Target, a bacterial DUF2635 domain-containing protein: MKVLAAKGLKCPMEGKPRTYIPDSGEPVEVSDGSTYYRRLIADGSLVLEAQDSSSAIEQKSEQKPTEKDKGGRK

Starting design, a 74-residue minibinder: SAEYYPPEYLKVFAEEKDNSMLRPVINVILSVDSRKILEEALRLAEKYIKKAKPEKKAALAEIRDVIRRRIAAQ

Computed backbone of the complex, before any changes:
Amino acid sequence: MKVLAAKGLKCPMEGKPRTYIPDSGEPVEVSDGSTYYRRLIADGSLVLEAQDSSSAIEQKSEQKPTEKDKGGRK
Amino acid sequence: SAEYYPPEYLKVFAEEKDNSMLRPVINVILSVDSRKILEEALRLAEKYIKKAKPEKKAALAEIRDVIRRRIAAQ
Repeated sequence: MKVLAAKGLKCPMEGKPRTYIPDSGEPVEVSDGSTYYRRLIADGSLVLEAQDSSSAIEQKSEQKPTEKDKGGRK
Repeated sequence: SAEYYPPEYLKVFAEEKDNSMLRPVINVILSVDSRKILEEALRLAEKYIKKAKPEKKAALAEIRDVIRRRIAAQ
């Protein structure tokens, strides 16, 4: 997957604390199975660039990240 | 190995002028289950807090508190 750091942040590559993912310009390829990167994405510190799997994929069958309907779901 | 070694990430964080790596450092700490390594990271965080400037001190204290909670939860 390709990611950028959130604007103004320095997010190091996994295992390379002095090598940073840029916060602008070209996204960097990182492992999509890494807990480190997944937590940073969930945290908002990394932003997924539009990637081949961003057509995602797994959009919950409810399709609703925000208030799908009345907050509940069937 | 050293892929999830919080003391190295703390060292780099303490060297940075800003707090851009705060979330990555926290995520590395959250990824480590070794109490011994977490205790080492705690001692290092407390060391850096003593010599840090006020803005950095607050961020290091946040990291220290995360480490403390991880140790207490084990």

The site on the target combines a loop from Gly8 to Tyr20, rich in prolines and charged side chains, with helical residues from Thr35 to Asp43 and the adjoining Gly44 and Ser45. The starting design cannot be placed reliably on the target. All structures and outcomes here are computed, with each predicted complex judged at its interface, and none is measured.

## Candidate 1: positions 3, 11 and 24

Swapped into the starting design, Glu3Gln, Lys11Glu and Pro24Ala boost predicted binding. A defined pose emerges: binder Gln3 rests against target Glu14, Glu11 grazes target Arg18, and Ala24, in the second helix, sits on target Pro12. The first two substitutions may ease charge repulsion, but the three effects cannot be separated. This becomes the running best.

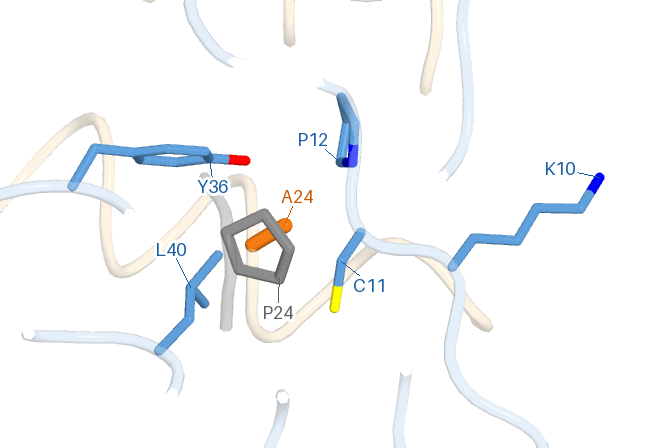
Pro24Ala near target Pro12, Tyr36 and Leu40, with the old side chain gray, the new one orange and target residues blue. These views use one predicted model apiece and draw its polar contacts as dashes; the text follows the consensus of the predictions, so the two can differ.

## Candidate 2: positions 3 and 51

Consider Gln3Glu with Lys51Thr. Relative to the running best, predicted affinity is essentially unchanged. Binder position 3, in a loop, gives up its contact with target Glu14, which suggests that this contact matters little. Position 51, in the third helix, has no lasting target contact in either form. Neither substitution is kept.

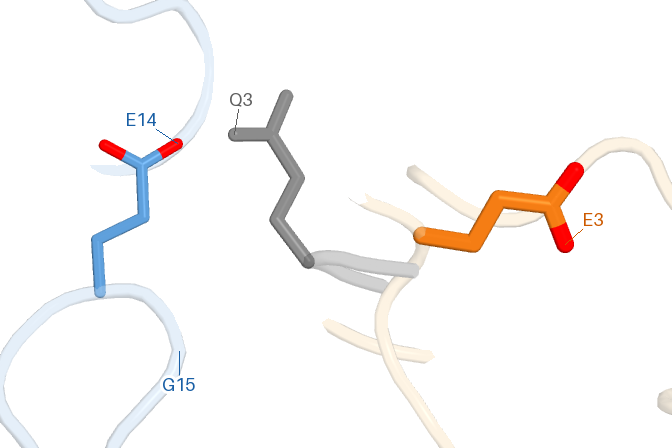
Gln3Glu beside target Glu14 and Gly15.

## Candidate 3: positions 9 and 16

The binder with Tyr9Lys and Glu16Val is predicted to be a far weaker hit than the running best, with no reliable pose. Binder Tyr9, in the first helix, normally lies against target Pro12 and Pro17 and hydrogen-bonds to the Gly15 backbone. Binder Glu16 forms a salt bridge with target Lys10 and a hydrogen bond with Tyr20. Losing either the ring or the charge could explain the result, and both substitutions are dropped.

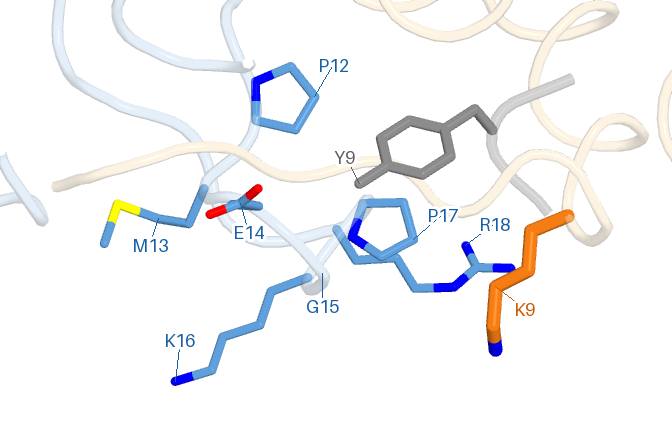
Tyr9Lys, laid onto the earlier pose, beside target Pro12 through Arg18.

## Candidate 4: positions 8, 9 and 15

Introduced into the running best, Glu8Tyr, Tyr9Ala and Glu15Lys severely impair predicted binding. The pose becomes uncertain. Alanine is too small to replace the binder's Tyr9 ring, and Lys15 puts a positive charge where glutamate paired with target Arg18. Binder Glu8, which touched target Pro17, changes as well, so the cause cannot be singled out. None is carried forward.

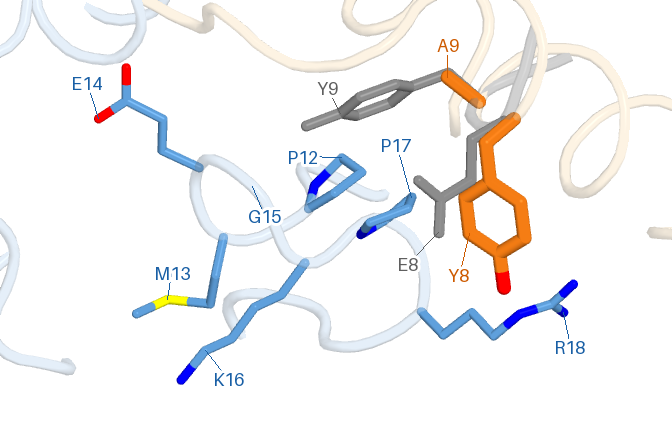
Tyr9Ala and Glu8Tyr, laid onto the earlier pose, along target Pro12 through Arg18.

## Candidate 5: positions 3, 20 and 72

Take Gln3Glu, Ser20Gln and Ala72Lys. Modelled affinity stays about level with the running best. Binder Gln20 trades serine's hydrogen bond to the target Gly8 backbone for simple contact, while retaining the main-chain hydrogen bond to target Lys10. That bond needs no particular side chain, which may explain the tolerance. Binder Glu3 and Lys72 make no persistent target contact. The running best stands.

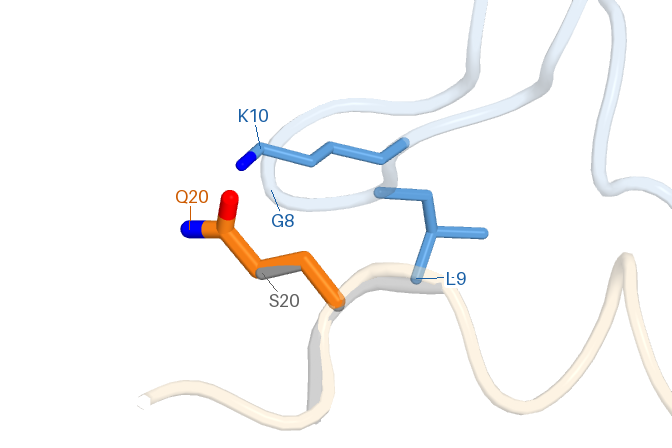
Ser20Gln beside target Gly8, Leu9 and Lys10.

## Candidate 6: positions 23 and 24

With Arg23Lys and Ala24Pro, the binder is a comparable hit to the running best in the prediction. Binder Lys23 replaces arginine's salt bridge to target Asp43 with a hydrogen bond to its backbone, and binder Asn27 loses its own bond to Asp43. Meanwhile, Pro24 reaches target Cys11 and Leu40 as well as Pro12, and binder Met21 settles against target Lys10 and Tyr20. Added packing may offset the lost polar contacts. Neither substitution is adopted.

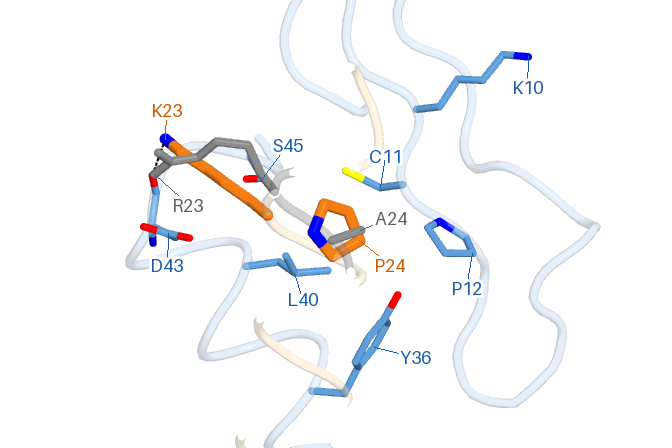
Ala24Pro and Arg23Lys near target Cys11, Pro12, Leu40 and Asp43.

## Candidate 7: positions 3 and 4

Placed in the running best, Gln3Glu and Tyr4Leu greatly boost predicted binding. Binder Tyr4 hydrogen-bonded to target Glu14 and touched target Tyr36; the smaller Leu4 packs against both. Elsewhere, binder Tyr9 gains a hydrogen bond to the target Met13 backbone, Arg23 reaches target Leu9, and Ser31 meets target Tyr36.

Binder Glu3 sits near the like charge of target Glu14 and brought no gain in candidates 2 and 5. Leucine is therefore the likelier cause, perhaps by letting the whole interface settle. This is the new running best.

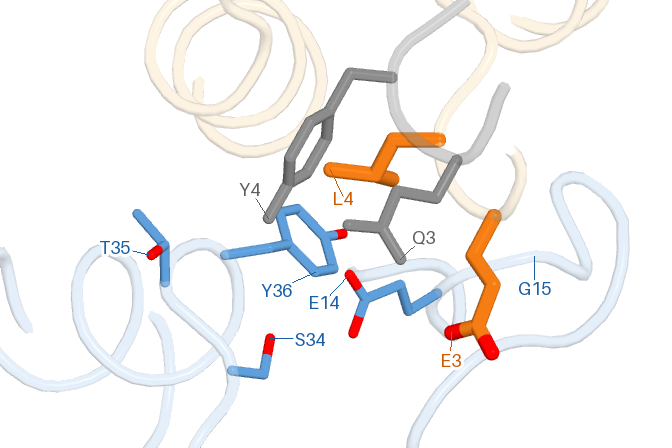
Tyr4Leu and Gln3Glu near target Glu14, Gly15 and Tyr36.

## Candidate 8: positions 4 and 27

Consider Leu4Ile with Asn27Pro. Predicted affinity falls far below that of the running best. Binder Ile4 keeps leucine's partners. Pro27 still touches target Tyr36, Arg39 and Leu40, but lacks asparagine's hydrogen bond to Asp43, and binder Ser31 parts from target Tyr36. Proline can distort the middle of a helix, making it the more plausible culprit, though isoleucine may contribute. Both are discarded.

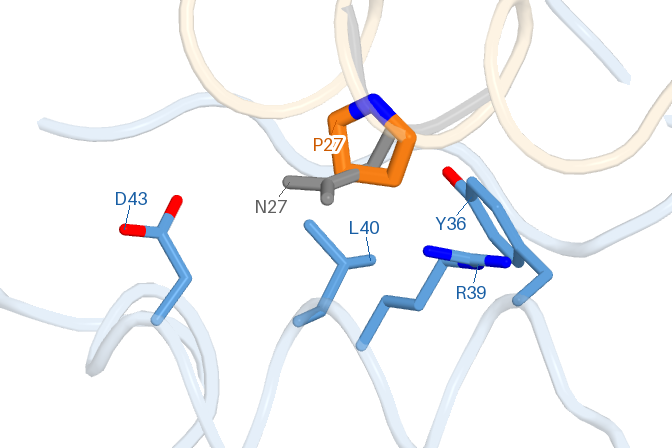
Asn27Pro facing target Tyr36, Arg39, Leu40 and Asp43.

## Candidate 9: positions 16, 36, 44 and 55

The binder carrying Glu16Asp, Lys36Tyr, Leu44Ser and Glu55Ser is a stronger predicted hit than the running best. Only binder position 16, in a loop, consistently touches the target. The shorter aspartate keeps the salt bridge to target Lys10 but loses the hydrogen bond to Tyr20, while binder Met21 gains contact with that same lysine. The other substitutions lie in the third and fourth helices, and the contacts do not clearly explain the gain. All four enter the running best.

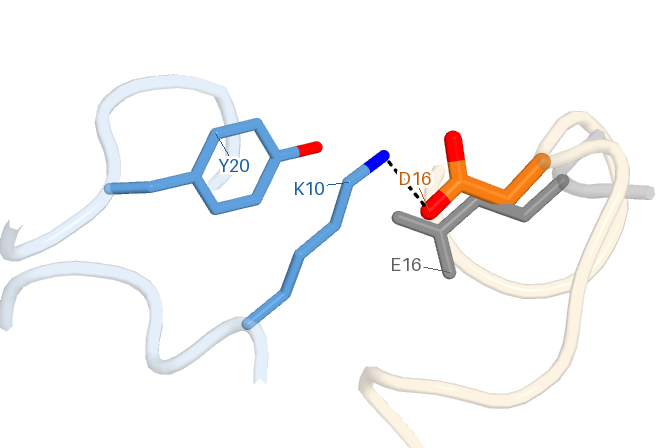
Glu16Asp beside target Lys10 and Tyr20.

## Candidate 10: positions 8 and 9

Swapped into the running best, Glu8Phe and Tyr9Leu sharply impair predicted binding. No dependable pose remains. Binder Glu8 only brushed target Pro17, whereas Tyr9 contacted both target prolines and hydrogen-bonded to the Met13 and Gly15 backbones. Leucine has neither a flat ring nor a hydroxyl, so hydrophobicity alone seems insufficient here, although Phe8 could share the blame. Neither is kept.

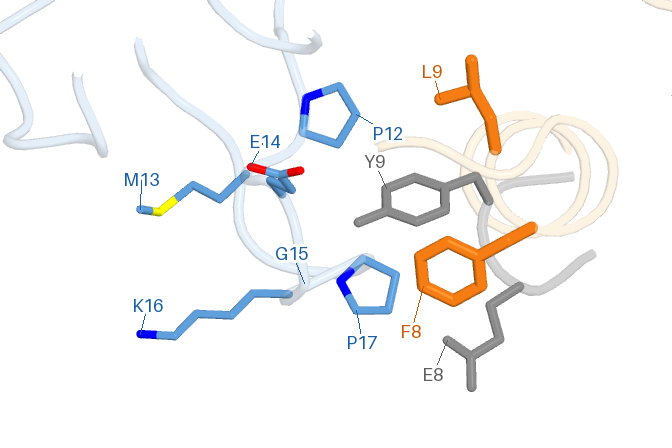
Tyr9Leu and Glu8Phe, laid onto the earlier pose, beside target Pro12 through Pro17.

## Candidate 11: positions 8 and 24

Take Glu8Met with Ala24Thr. Relative to the running best, computed affinity is greatly lowered. Locally, both look helpful: binder Met8 packs against target Pro17, and Thr24 adds contact with target Leu40 and a hydrogen bond to the Lys10 backbone. However, binder Ser20 loses its main-chain bond to target Lys10, and Arg23 leaves target Leu9. The branched threonine may displace its neighbors, though its effect is not isolated. The running best stays.

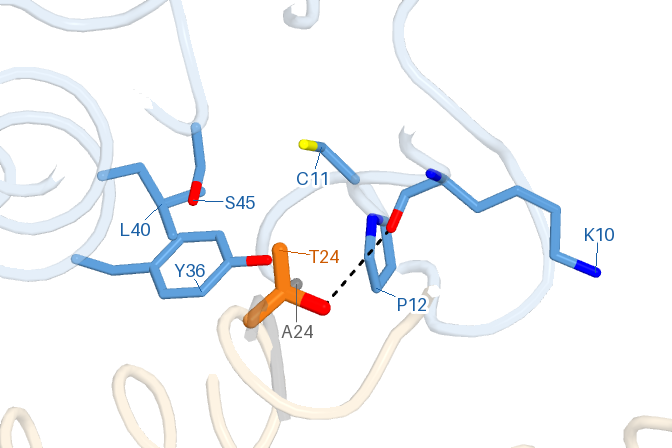
Ala24Thr near target Lys10, Pro12 and Leu40.

## Candidate 12: positions 20, 23, 31 and 72

With Ser20Gln, Arg23Lys, Ser31Asp and Ala72Lys, the binder is a weaker predicted hit than the running best. Binder Arg23 touched target Leu9 and bonded to Asp43 and Ser45; lysine only skims all three. Binder Asp31 gains a salt bridge to target Arg39 and a hydrogen bond to Thr35, but lies near the negative target Glu14. Binder Tyr9 also loses its bond to target Met13, and Asn27 its contact with target Tyr36.

Gln20 adds contacts with target Gly8 through Lys10, and Lys72 remains away from the interface. Both were tolerated earlier, so Lys23 and Asp31 are the likelier causes. All four are dropped.

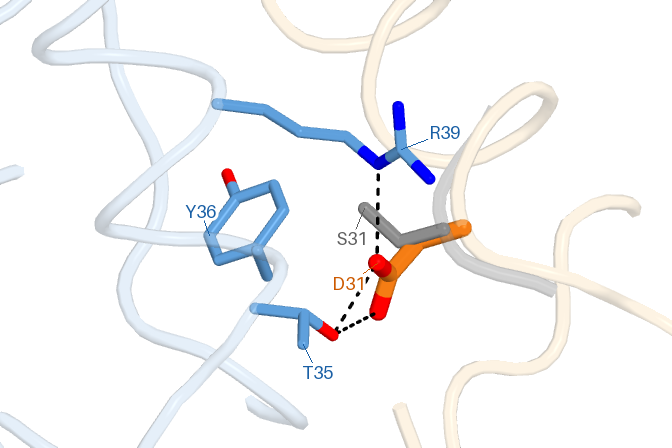
Ser31Asp beside target Thr35, Tyr36 and Arg39.

## Candidate 13: positions 4 and 11

Introduced into the running best, Leu4Tyr and Glu11Val strongly impair predicted binding. Binder Tyr4 regains its hydrogen bond to target Glu14, and Ser20 touches target Leu9. Yet two gains from candidate 7 disappear: binder Tyr9's bond to target Met13 and Ser31's contact with target Tyr36. This reversal supports a preference for leucine, although binder Val11, still grazing target Arg18, also removes a potentially favorable charge. Neither is retained.

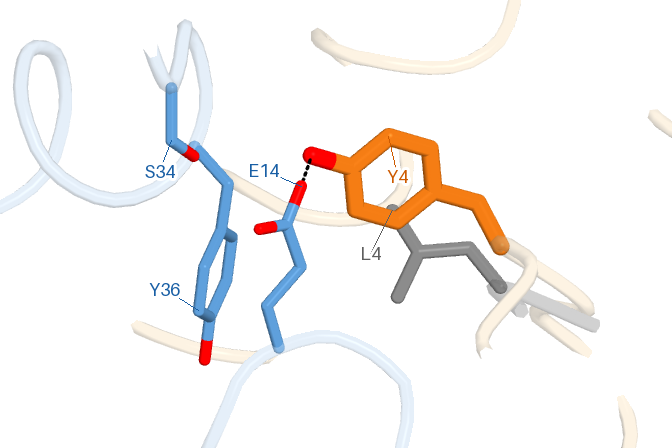
Leu4Tyr near target Glu14, Ser34 and Tyr36, with the old binder laid onto the new pose.

## Candidate 14: positions 24 and 27

Consider Ala24Pro with Asn27Tyr. Predicted affinity drops far below the running best. Binder Tyr27 preserves asparagine's contacts, Pro24 adds target Cys11, and Ser31 gains a hydrogen bond to target Arg39. However, binder Ser20 loses its main-chain bond to target Lys10, and Arg23 loses both target Leu9 and its bond to the Asp43 backbone. Since Pro24 was tolerated in candidate 6, the bulky tyrosine may be shifting the helix. Both are set aside.

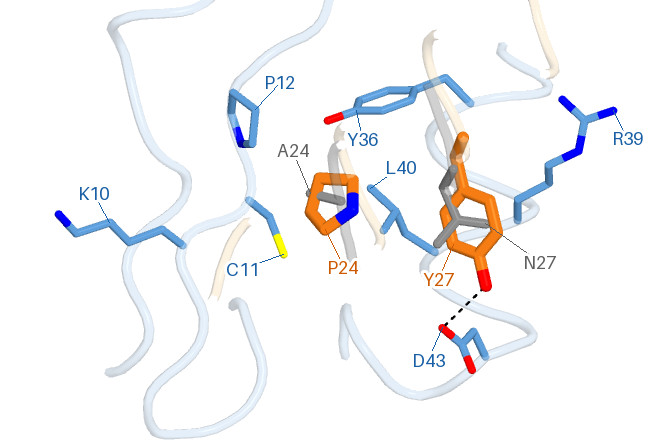
Asn27Tyr and Ala24Pro near target Pro12, Tyr36, Arg39, Leu40 and Asp43.

## Candidate 15: positions 9 and 20

The binder with Tyr9Arg and Ser20Asn is a far weaker predicted hit than the running best, and its placement is unresolved. Arginine can donate hydrogen bonds, but probably cannot match the aromatic ring's fit against target Pro12 and Pro17. Binder position 20 accepted glutamine earlier, so suspicion falls mainly on position 9. The running best is unchanged.

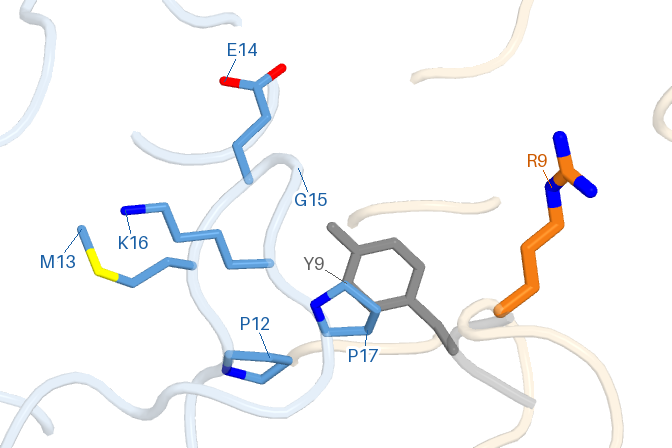
Tyr9Arg, laid onto the earlier pose, beside target Pro12 through Pro17.

## Candidate 16: positions 9 and 24

Placed in the running best, Tyr9Gly and Ala24Ile severely impair predicted binding, leaving no trustworthy pose. Glycine removes the binder's ring and hydroxyl and tends to loosen helices. Isoleucine adds branched bulk where alanine sat against target Pro12. Either could be responsible, and neither is kept.

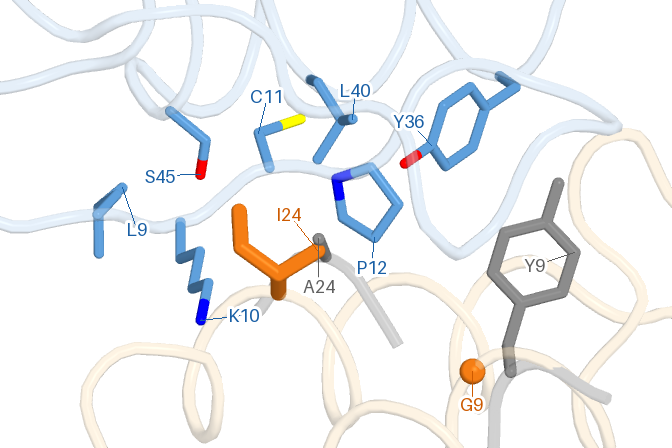
Ala24Ile and Tyr9Gly, laid onto the earlier pose, near target Lys10, Pro12, Tyr36 and Leu40.

## The resulting design

The overall best is candidate 9: SAELYPPEYLEVFAEDKDNSMLRAVINVILSVDSRYILEEALRSAEKYIKKAKPSKKAALAEIRDVIRRRIAAQ

It differs from the start by Tyr4Leu, Lys11Glu, Glu16Asp, Pro24Ala, Lys36Tyr, Leu44Ser and Glu55Ser. Its interface is confidently modelled, and its predicted binding is far better.

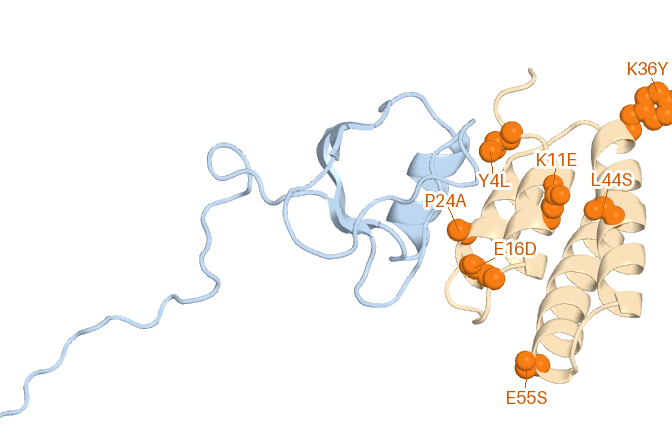
The final complex, target pale blue and binder pale orange, with side chains that differ from the start as orange spheres.

## What this target wants

Along the target's loop, the predictions favor tyrosine at binder position 9, pairing a ring for target Pro12 and Pro17 with hydrogen bonds to the backbone between them. Every candidate replacing it loses its pose, though always alongside other substitutions. Acidic binder residues at 15 and 16 complement target Arg18 and Lys10, supported by packing from binder Val12 and Met21 and a main-chain bond from Ser20.

Toward the target's helical face, the predictions favor binder Leu4 against target Glu14 and Tyr36, Arg23 and Asn27 bonded to target Asp43, and compact residues at 24 and 31. Binder Val28 and Leu30 add packing against target Tyr36 and Arg39, respectively.

The likely liabilities in the binder are tyrosine at 4, branching at 24, proline or a large ring at 27, and aspartate at 31. In these models, a new local contact often fails to pay off when established contacts elsewhere are lost.